# Refining an antibody against a plasmid maintenance system killer protein

The target, a bacterial plasmid maintenance system killer protein: MIQSFRSKETAKIFEGRFSRKFPRDIQQRALNKLRLIASVTQLETLKVPPSNHLEALRGDRTGQHSIRINQQWRICFIWKDGNAHDAEIIDYH

The starting antibody Fv: VH: EVQLVQSGAEVKKPGASVKVSCKASGYIFTYFQMHWVRQAPGQGLEWIGGIFTFYGFAYYRRKFQGRVTMTADTSTSTVYMELSSLRSEDTAVYYCARLFEDEDTNIEFMDYWGQGTLVTVSS VL: DVQVTQSPSSLSASVGDRVTITCRSSQSIEDDGDGNFLSWYLHKPGKAPQLLIYDTSKRASGVPDRFSGSGSGTDFTLTISSLQPEDFATYYCLQNLFQQFTFGQGTKVEIK

The two are predicted to dock like this:
């Protein structure tokens, strides 16, 4: 489950609503990836498919994980007790 | 070698349901989405939907939403597509196709296809 | 809703002819690396569709050099530089925009 979002715009994407903050062409892919995160109870499940590039983040985001939407965009989140918290779509280039 | 082998032809009456299977081999089943595409007689190809096989999460073309269900069985490397409330216009050859996604570029395309399953809906 | 229109709907050509098929989208397909892709497929009656071209211009494995793709924005082309007897088929473009996959209506190529 996703228990919280860091931004209202990411929550809008998860609801299936259009966001003017993000490129139009990533929003459905982002929704699909958010739905994968919401569907799992174990973090390591998100290693599949490999194109997710599940990664533990460093620096300012230590304690977070990410999966890729595409080469430029990711979803970052905290994993705690079988749930995602503070999910956020990030421009990560 | 990648192979997608589909179940045999079906004949159904209007209002019934049909469930077509697609058994995959020669690759890691859970690493790829499986998609379904159909062709009615005299018509072009029409995308129906796709499924993330590891998660069992499917998404559909809007016109099929509510009538189609896709499922995956990872233990048999098999995807199923069920279409309900059949009409004569649902008569078509139904194909499964593997969706390839490039890890680096995220480019997606349908690289391997099943042999097709004819579904005939007639009174 | 994105509409994808192919031209022509059908054509007849001789072996050795150069054939060009166009695919036009009602919305621009900008290749900025964000997941909007166009691909081309060949389909013969009684057989499964076969991938020819992906990412606008890249040939799939095993596809002969006579097949090439180009285009940008709303307009894309598939070219067969020297038509062979085995190339009679219906050709489809496939647009992936917003994770909705839309085929063109197809172009039937007949060889005399």
């Amino acid at each position: 489950m996703i228990q919280s979002f860091r931004s209202k715009e990411t929550a809008k994407i998860f609801e299936g609503r259009f966001s003017r903050k993000f490129p139009r062409d990533i929003q459905q892919r982002a929704l699909n990836k958010l739905r994968l995160i919401a569907s799992v109870t174990q973090l390591e499940t998100l290693k599949v498919p490999p194109s997710n590039h599940l990664e533990a983040l460093r620096g300012d985001r230590t304690g977070q994980h990410s999966i890729r939407i595409n080469q430029q965009w990711r979803i970052c989140f905290i994993w705690k007790d079988g749930n995602a918290h503070d999910a956020e779509i990030i421009d990560y280039h | 070698e990648v192979q997608l082998v589909q179940s045999g032809a079906e004949v159904k009456k209007p209002g019934a349901s049909v469930k077509v299977s697609c058994k995959a081999s020669g690759y890691i089943f859970t690493y790829f989405q499986m998609h379904w595409v159909r062709q009615a007689p005299g018509q072009g190809l029409e995308w129906i939907g796709g499924i993330f096989t590891f998660y069992g999460f499917a998404y559909y073309r809007r016109k099929f939403q509510g009538r189609v269900t896709m499922t995956a069985d990872t233990s048999t490397s098999t995807v199923y597509m069920e279409l309900s409330s059949l009409r004569s216009e649902d008569t078509a050859v139904y194909y499964c196709a593997r969706l390839f996604e490039d890890e680096d570029t995220n480019i997606e395309f349908m690289d391997y296809w099943g042999q097709g399953t004819l579904v005939t809906v007639s009174s | 809703d994105v509409q994808v229109t192919q031209s022509p709907s059908s054509l007849s050509a001789s072996v050795g002819d150069r054939v060009t098929i166009t695919c036009r989208s009602s919305q621009s397909i900008e290749d900025d690396g964000d997941g909007n892709f166009l691909s081309w497929y060949l389909h013969k009656p009684g057989k499964a569709p076969q991938l020819l071209i992906y990412d606008t211009s890249k040939r799939a494995s095993g596809v002969p050099d006579r097949f090439s793709g180009s285009g940008s924005g709303t307009d894309f082309t598939l070219t067969i530089s020297s038509l062979q007897p085995e190339d009679f088929a219906t050709y489809y473009c496939l647009q992936n925009l917003f994770q909705q996959f839309t085929f063109g209506q197809g172009t039937k190529v007949e060889i005399k």

The site includes a largely nonpolar patch around Leu36, Val40 and Val48, a stretch from Pro50 to His53, residues Arg68 to Gln71, and a charged helix bearing Arg24, Asp25 and Arg29. Target residues have no prefix, while H: and L: mark the antibody's heavy and light chains, each numbered sequentially. All structures and binding outcomes here are computed predictions, with none measured experimentally.

Each variant is made from the best design so far, the incumbent, and compared with it.

## 1. H:Asn106Phe

Problem: In CDR-H3, H:Asn106 rests against Asn70 and hydrogen-bonds to the Gln71 backbone. Does a swap to phenylalanine enhance binding?

Solution: Yes, predicted binding improves, and this variant becomes the incumbent. The ring contacts Ser51 and Arg68 through Gln71. H:Thr105 gains a backbone hydrogen bond to Gln71, while L:Gln99 loses its bond to Arg29. Broader packing probably outweighs the lost bonds.

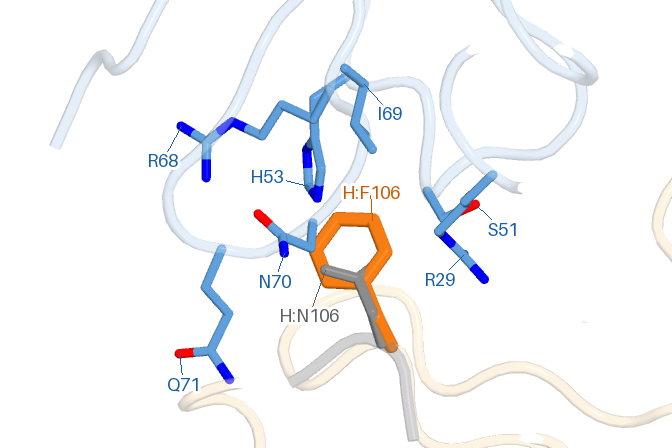
H:Asn106Phe near Ser51 and Arg68 to Gln71, with the old side chain gray, the new one orange and target residues blue. Dashes in these pictures mark polar contacts in a single prediction; a bond that most other predictions lack is treated as absent in the text.

## 2. H:Tyr31Val

Problem: H:Tyr31 in CDR-H1 lies against Val48 and Pro50. Can a valine variant out-bind the incumbent?

Solution: No, the prediction is a tie, so tyrosine stays. Valine keeps only Pro50, and H:Phe52 loses contact with Asn32. The large ring at H:31 seems dispensable.

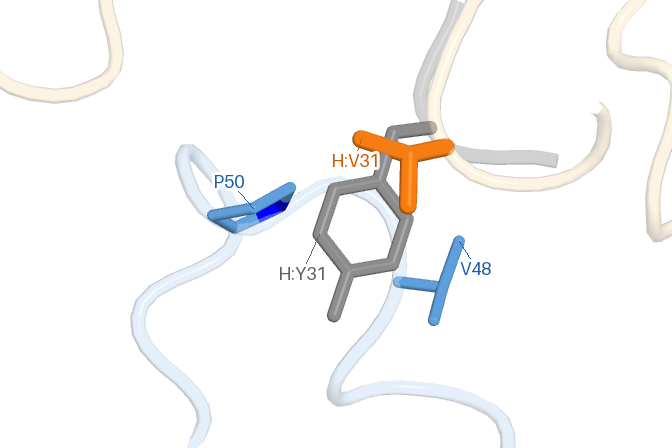
H:Tyr31Val beside Val48 and Pro50.

## 3. H:Phe106Ala

Problem: H:Phe106 spans Ser51 and Arg68 through Gln71. Does alanine give better affinity?

Solution: No, predicted affinity is far poorer, and phenylalanine stays. Alanine touches just Arg29 and Asn70, the antibody shifts, and the H:Thr105 bond disappears. A new salt bridge from L:Asp31 to Arg24 apparently cannot make up for the missing ring.

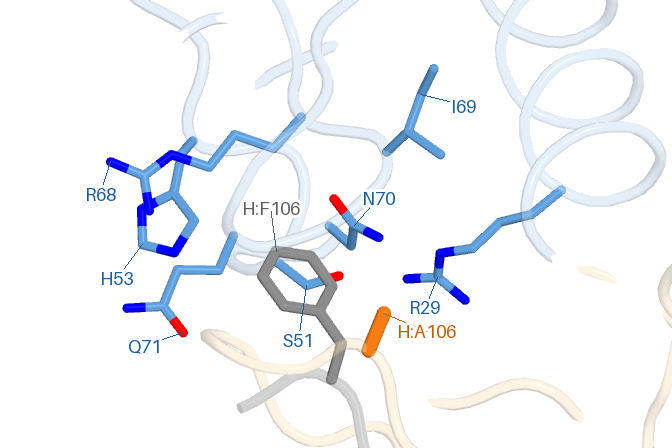
H:Phe106Ala among Arg29, Ser51 and Arg68 to Gln71.

## 4. H:Asp104Ser

Problem: H:Asp104 in CDR-H3 only grazes His53 and Gln71. Does serine loosen the antibody's hold?

Solution: No, the modelled hold is about the same, and the incumbent stands. Serine merely brushes Gln71, suggesting that neither side chain contributes much.

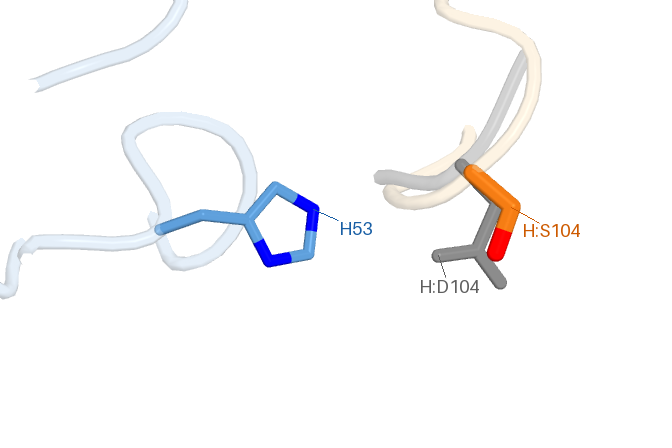
H:Asp104Ser near His53.

## 5. H:Phe57Gln

Problem: H:Phe57 in CDR-H2 contacts Asn32, Arg35 and Leu36. Does the glutamine variant enhance binding?

Solution: Yes, computed binding improves, and the swap is kept. Glutamine meets Leu36 and Ser39, and L:Gln99 regains its hydrogen bond to Arg29. This partly polar helix face may accommodate a less bulky side chain more easily than a rigid ring.

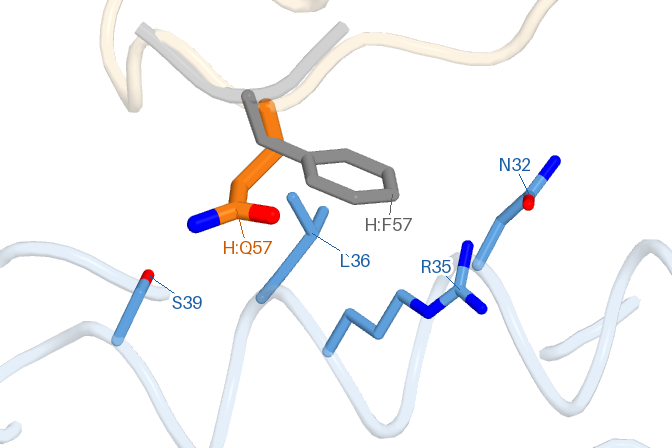
H:Phe57Gln beside Asn32, Arg35, Leu36 and Ser39.

## 6. H:Phe54Ala

Problem: H:Phe54 in CDR-H2 leans on Thr45 and Val48. Can an alanine variant out-bind the incumbent?

Solution: No, it is predicted to tie and is set aside. Alanine scarcely reaches Val48, so the ring's contacts appear to add little.

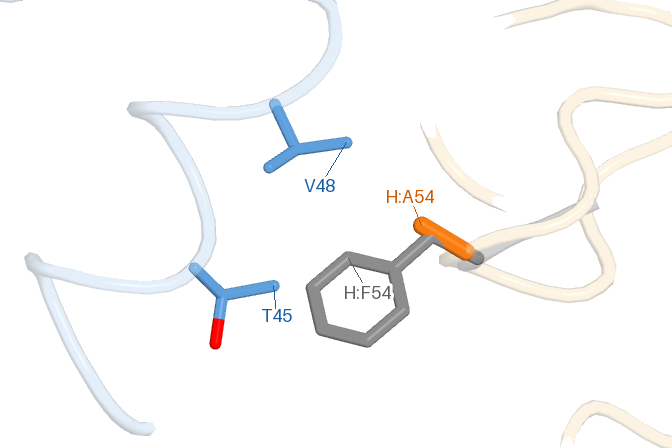
H:Phe54Ala beside Thr45 and Val48.

## 7. H:Phe52Lys

Problem: H:Phe52, also in CDR-H2, sits against Asn32 and Leu36. Does lysine give better affinity?

Solution: No, expected affinity is much poorer, and the swap is dropped. Lysine hardly touches either residue, H:Tyr55 loses Leu46, and H:Gln57 loses Leu36 and Ser39. A charge probably suits nonpolar Leu36 badly, and the ring may also brace its neighbours.

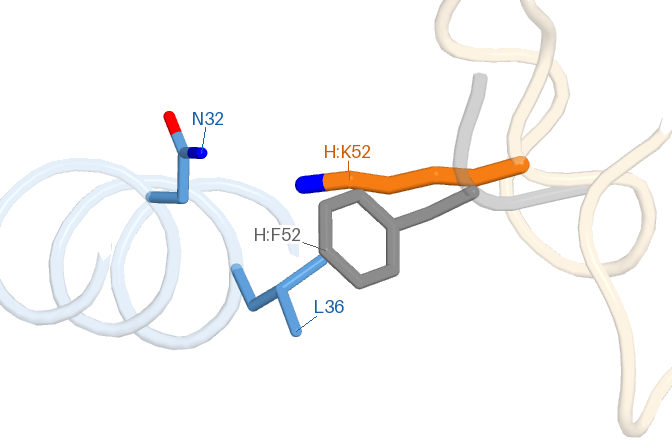
H:Phe52Lys beside Asn32 and Leu36.

## 8. H:Tyr31Ser

Problem: H:Tyr31 still covers Val48 and Pro50. Does a small, polar serine weaken the hold?

Solution: No, the predicted hold is essentially unchanged, and the incumbent remains. Serine only skims Val48 and Pro49. As with valine, reduced contact here seems to cost little.

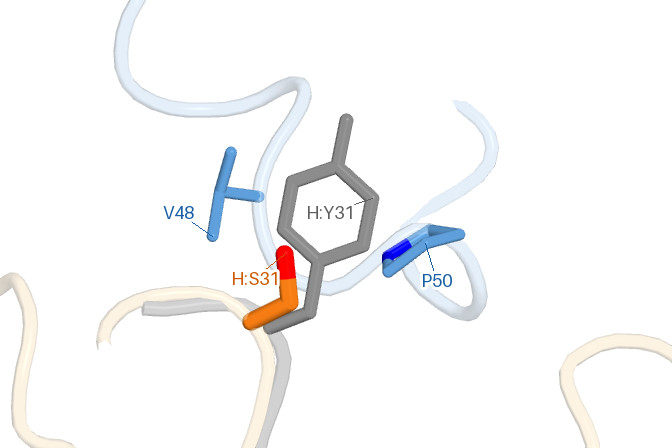
H:Tyr31Ser beside Val48 and Pro50.

## 9. H:Tyr55Lys, H:Glu103His, L:Gly33His and L:Asp34Ser

Problem: H:Tyr55 in CDR-H2 nestles among Leu36, Val40, Thr45, Leu46 and Val48, hydrogen-bonding to the Thr45 and Val48 backbones. H:Glu103 in CDR-H3 touches Pro50 and Ser51, and its backbone bonds to His53. In CDR-L1, L:Gly33 grazes Gln71, while L:Asp34 bonds to Asn70 beside like-charged Asp25. Do these four swaps enhance binding?

Solution: No, predicted binding falls sharply, and none is kept. H:Lys55 reaches only Ser39 and Val40. H:His103 retains the backbone bond and L:His33 meets Gln71, but L:Ser34, H:Thr105 and L:Gln99 lose hydrogen bonds. Putting a charge in the tyrosine's nonpolar seat is a plausible cause, though the swaps are not separated.

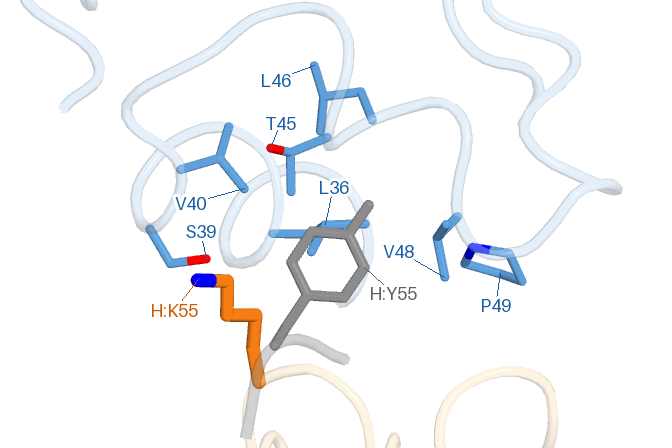
H:Tyr55Lys among Leu36, Ser39, Val40, Thr45, Leu46 and Val48.

## 10. H:Thr30Ile, H:Gln57Ile, H:Glu103Ser and L:Asp32Thr

Problem: H:Thr30 in CDR-H1 brushes Val48, H:Gln57 contacts Leu36 and Ser39, and H:Glu103 meets Pro50, Ser51 and His53. L:Asp32 in CDR-L1 lies near Asp25. Can this variant out-bind the incumbent?

Solution: Yes, it is predicted to, and all four swaps carry forward. H:Ile30 settles against Val48, and H:Ile57 against Arg35 and Leu36. H:Ser103 preserves the glutamate's contacts, while L:Thr32 removes a negative charge near Asp25. Added nonpolar packing and reduced repulsion may both help, but no single swap can take the credit.

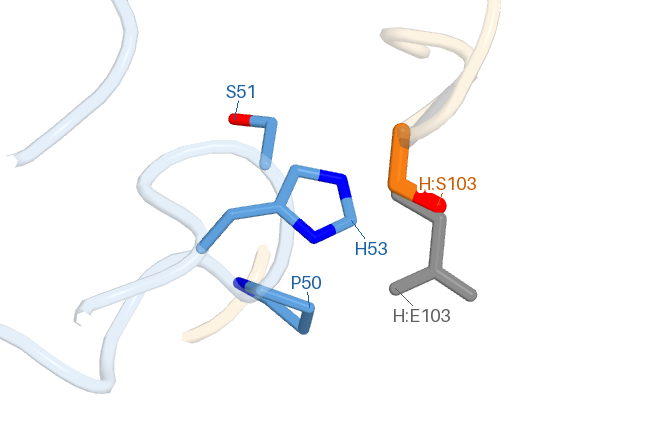
H:Glu103Ser beside Pro50, Ser51 and His53.

## 11. H:Tyr59Ser, H:Ser103Tyr, H:Phe106Gln and L:Gln27Trp

Problem: H:Tyr59 in CDR-H2 touches Asn32, H:Ser103 meets Pro50, Ser51 and His53, and H:Phe106 covers Ser51 and Arg68 through Gln71. L:Gln27 in CDR-L1 has no lasting contact. Do these swaps give better affinity?

Solution: No, computed affinity is far poorer, and the incumbent stands. H:Gln106 bonds to Arg29 through its backbone but packs against only Arg68 and Asn70, and H:Ser59 scarcely reaches the target. H:Tyr103 meets Pro50 and His53, and L:Trp27 meets Arg24. Losing the rings at H:106 and H:59 probably outweighs the new contacts.

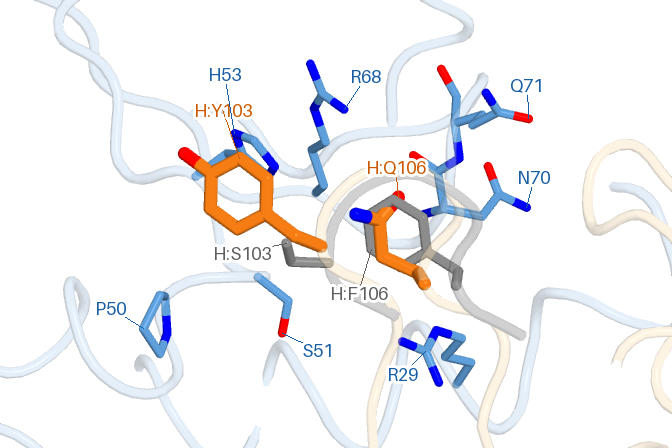
H:Phe106Gln and H:Ser103Tyr near Arg29, Pro50, His53, Arg68 and Asn70.

## 12. L:Phe98Tyr

Problem: L:Phe98 in CDR-L3 lies against Arg24 and Asp25. Does tyrosine reduce the hold?

Solution: No, the modelled hold is about equal, and phenylalanine stays. Tyrosine makes the same contacts, and its hydroxyl apparently adds nothing useful.

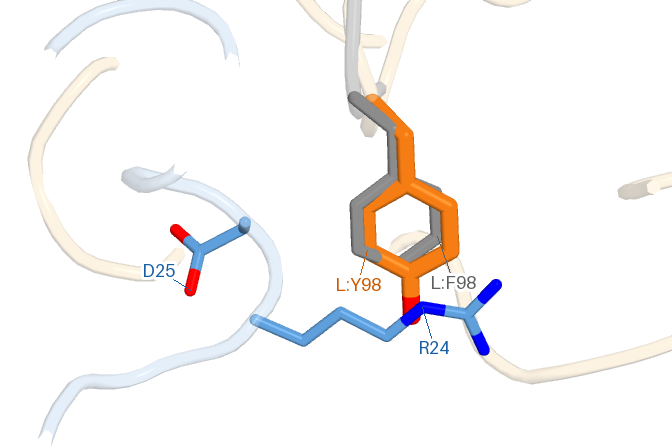
L:Phe98Tyr beside Arg24 and Asp25.

## 13. H:Ser103Tyr, H:Glu108Asp, L:Gln27Asp and L:Thr32His

Problem: H:Ser103 contacts Pro50, Ser51 and His53, and H:Glu108 in CDR-H3 forms a salt bridge with Arg29. L:Gln27 makes no stable contact, and L:Thr32 grazes Asp25. Does this variant enhance binding?

Solution: No, predicted binding is about unaltered, so the incumbent remains. H:Asp108 keeps the salt bridge, L:Asp27 adds one with Arg24, and H:Tyr103 and L:His32 add hydrogen bonds to His53 and Asp25, respectively. Some packing against Ser51 is lost. The contacts alone do not explain the tie, though polar bonds often barely repay the cost of shedding water.

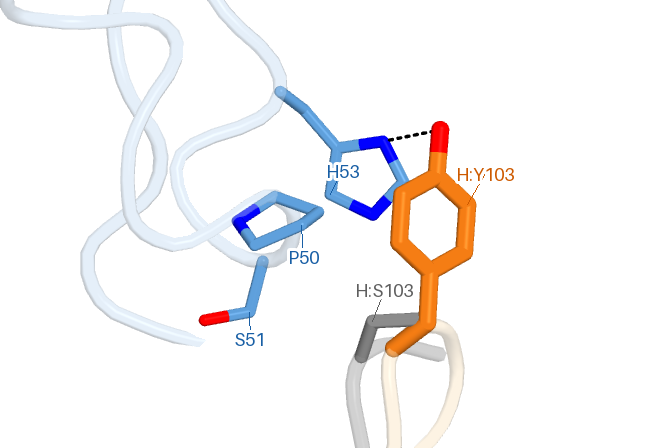
H:Ser103Tyr beside Pro50, Ser51 and His53.

## 14. H:Tyr55Val

Problem: H:Tyr55 contacts Leu36, Val40, Thr45, Leu46 and Val48 and bonds to the target backbone. Can a valine variant out-bind the incumbent?

Solution: No, it is predicted to fall short, and tyrosine stays. Valine keeps only Leu36 and Val40, although H:Phe52 gains Pro49. Nonpolar character alone seems insufficient without tyrosine's reach and hydrogen bonding.

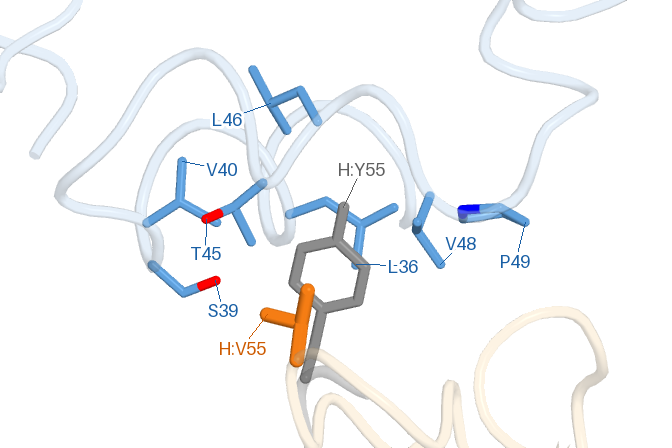
H:Tyr55Val among Leu36, Val40, Thr45, Leu46 and Val48.

## 15. H:Ile30Met, H:Tyr55Met, H:Tyr59Thr and H:Phe106Asn

Problem: H:Ile30 touches Val48, H:Tyr55 occupies the nonpolar patch, H:Tyr59 meets Asn32, and H:Phe106 spans Ser51 and Arg68 through Gln71. Do these swaps give better affinity?

Solution: No, predicted affinity is far poorer, and none is kept. H:Met30 retains Val48, but H:Met55 loses Leu46, Val48 and the backbone bonds. H:Thr59 hardly reaches the target, and H:Asn106 meets only Asn70. H:Glu101 also loses its salt bridge with Arg29. Removing three rings together probably costs more than new CDR-H3 hydrogen bonds return.

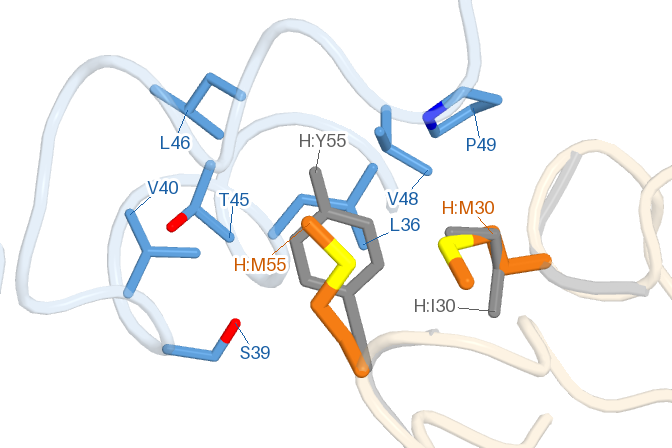
H:Tyr55Met and H:Ile30Met near Leu36, Val40, Thr45 and Val48.

## The final design

Variant 10 is the best overall and is predicted to bind far better than the start. It carries H:Thr30Ile, H:Phe57Ile, H:Glu103Ser, H:Asn106Phe and L:Asp32Thr.

Its sequence: VH: EVQLVQSGAEVKKPGASVKVSCKASGYIFIYFQMHWVRQAPGQGLEWIGGIFTFYGIAYYRRKFQGRVTMTADTSTSTVYMELSSLRSEDTAVYYCARLFEDSDTFIEFMDYWGQGTLVTVSS VL: DVQVTQSPSSLSASVGDRVTITCRSSQSIEDTGDGNFLSWYLHKPGKAPQLLIYDTSKRASGVPDRFSGSGSGTDFTLTISSLQPEDFATYYCLQNLFQQFTFGQGTKVEIK

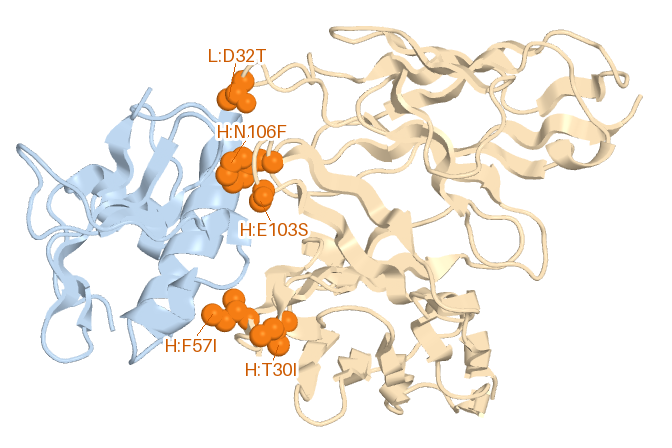
The final complex, with the target pale blue, the antibody pale orange and side chains that differ from the start as orange spheres.

## What this target wants

The predictions favor three aromatic anchors: H:Phe106 across Ser51 and Arg68 through Gln71, H:Phe52 against Asn32 and Leu36, and H:Tyr55 reaching across the nonpolar patch to the Thr45 and Val48 backbones. At H:57 they favor glutamine over phenylalanine, with isoleucine succeeding as part of a combination. That combination also puts a nonpolar residue at H:30 and a neutral one at L:32, near Asp25. The best design keeps acidic H:Glu101 and H:Glu108 facing Arg29, though neither charge is ever removed.

Single swaps at H:31, H:54, H:104 and L:98 make little predicted difference, and extra polar contacts do not guarantee a gain. The predictions argue against trading the anchors for small or polar side chains, and against placing lysine beside Leu36.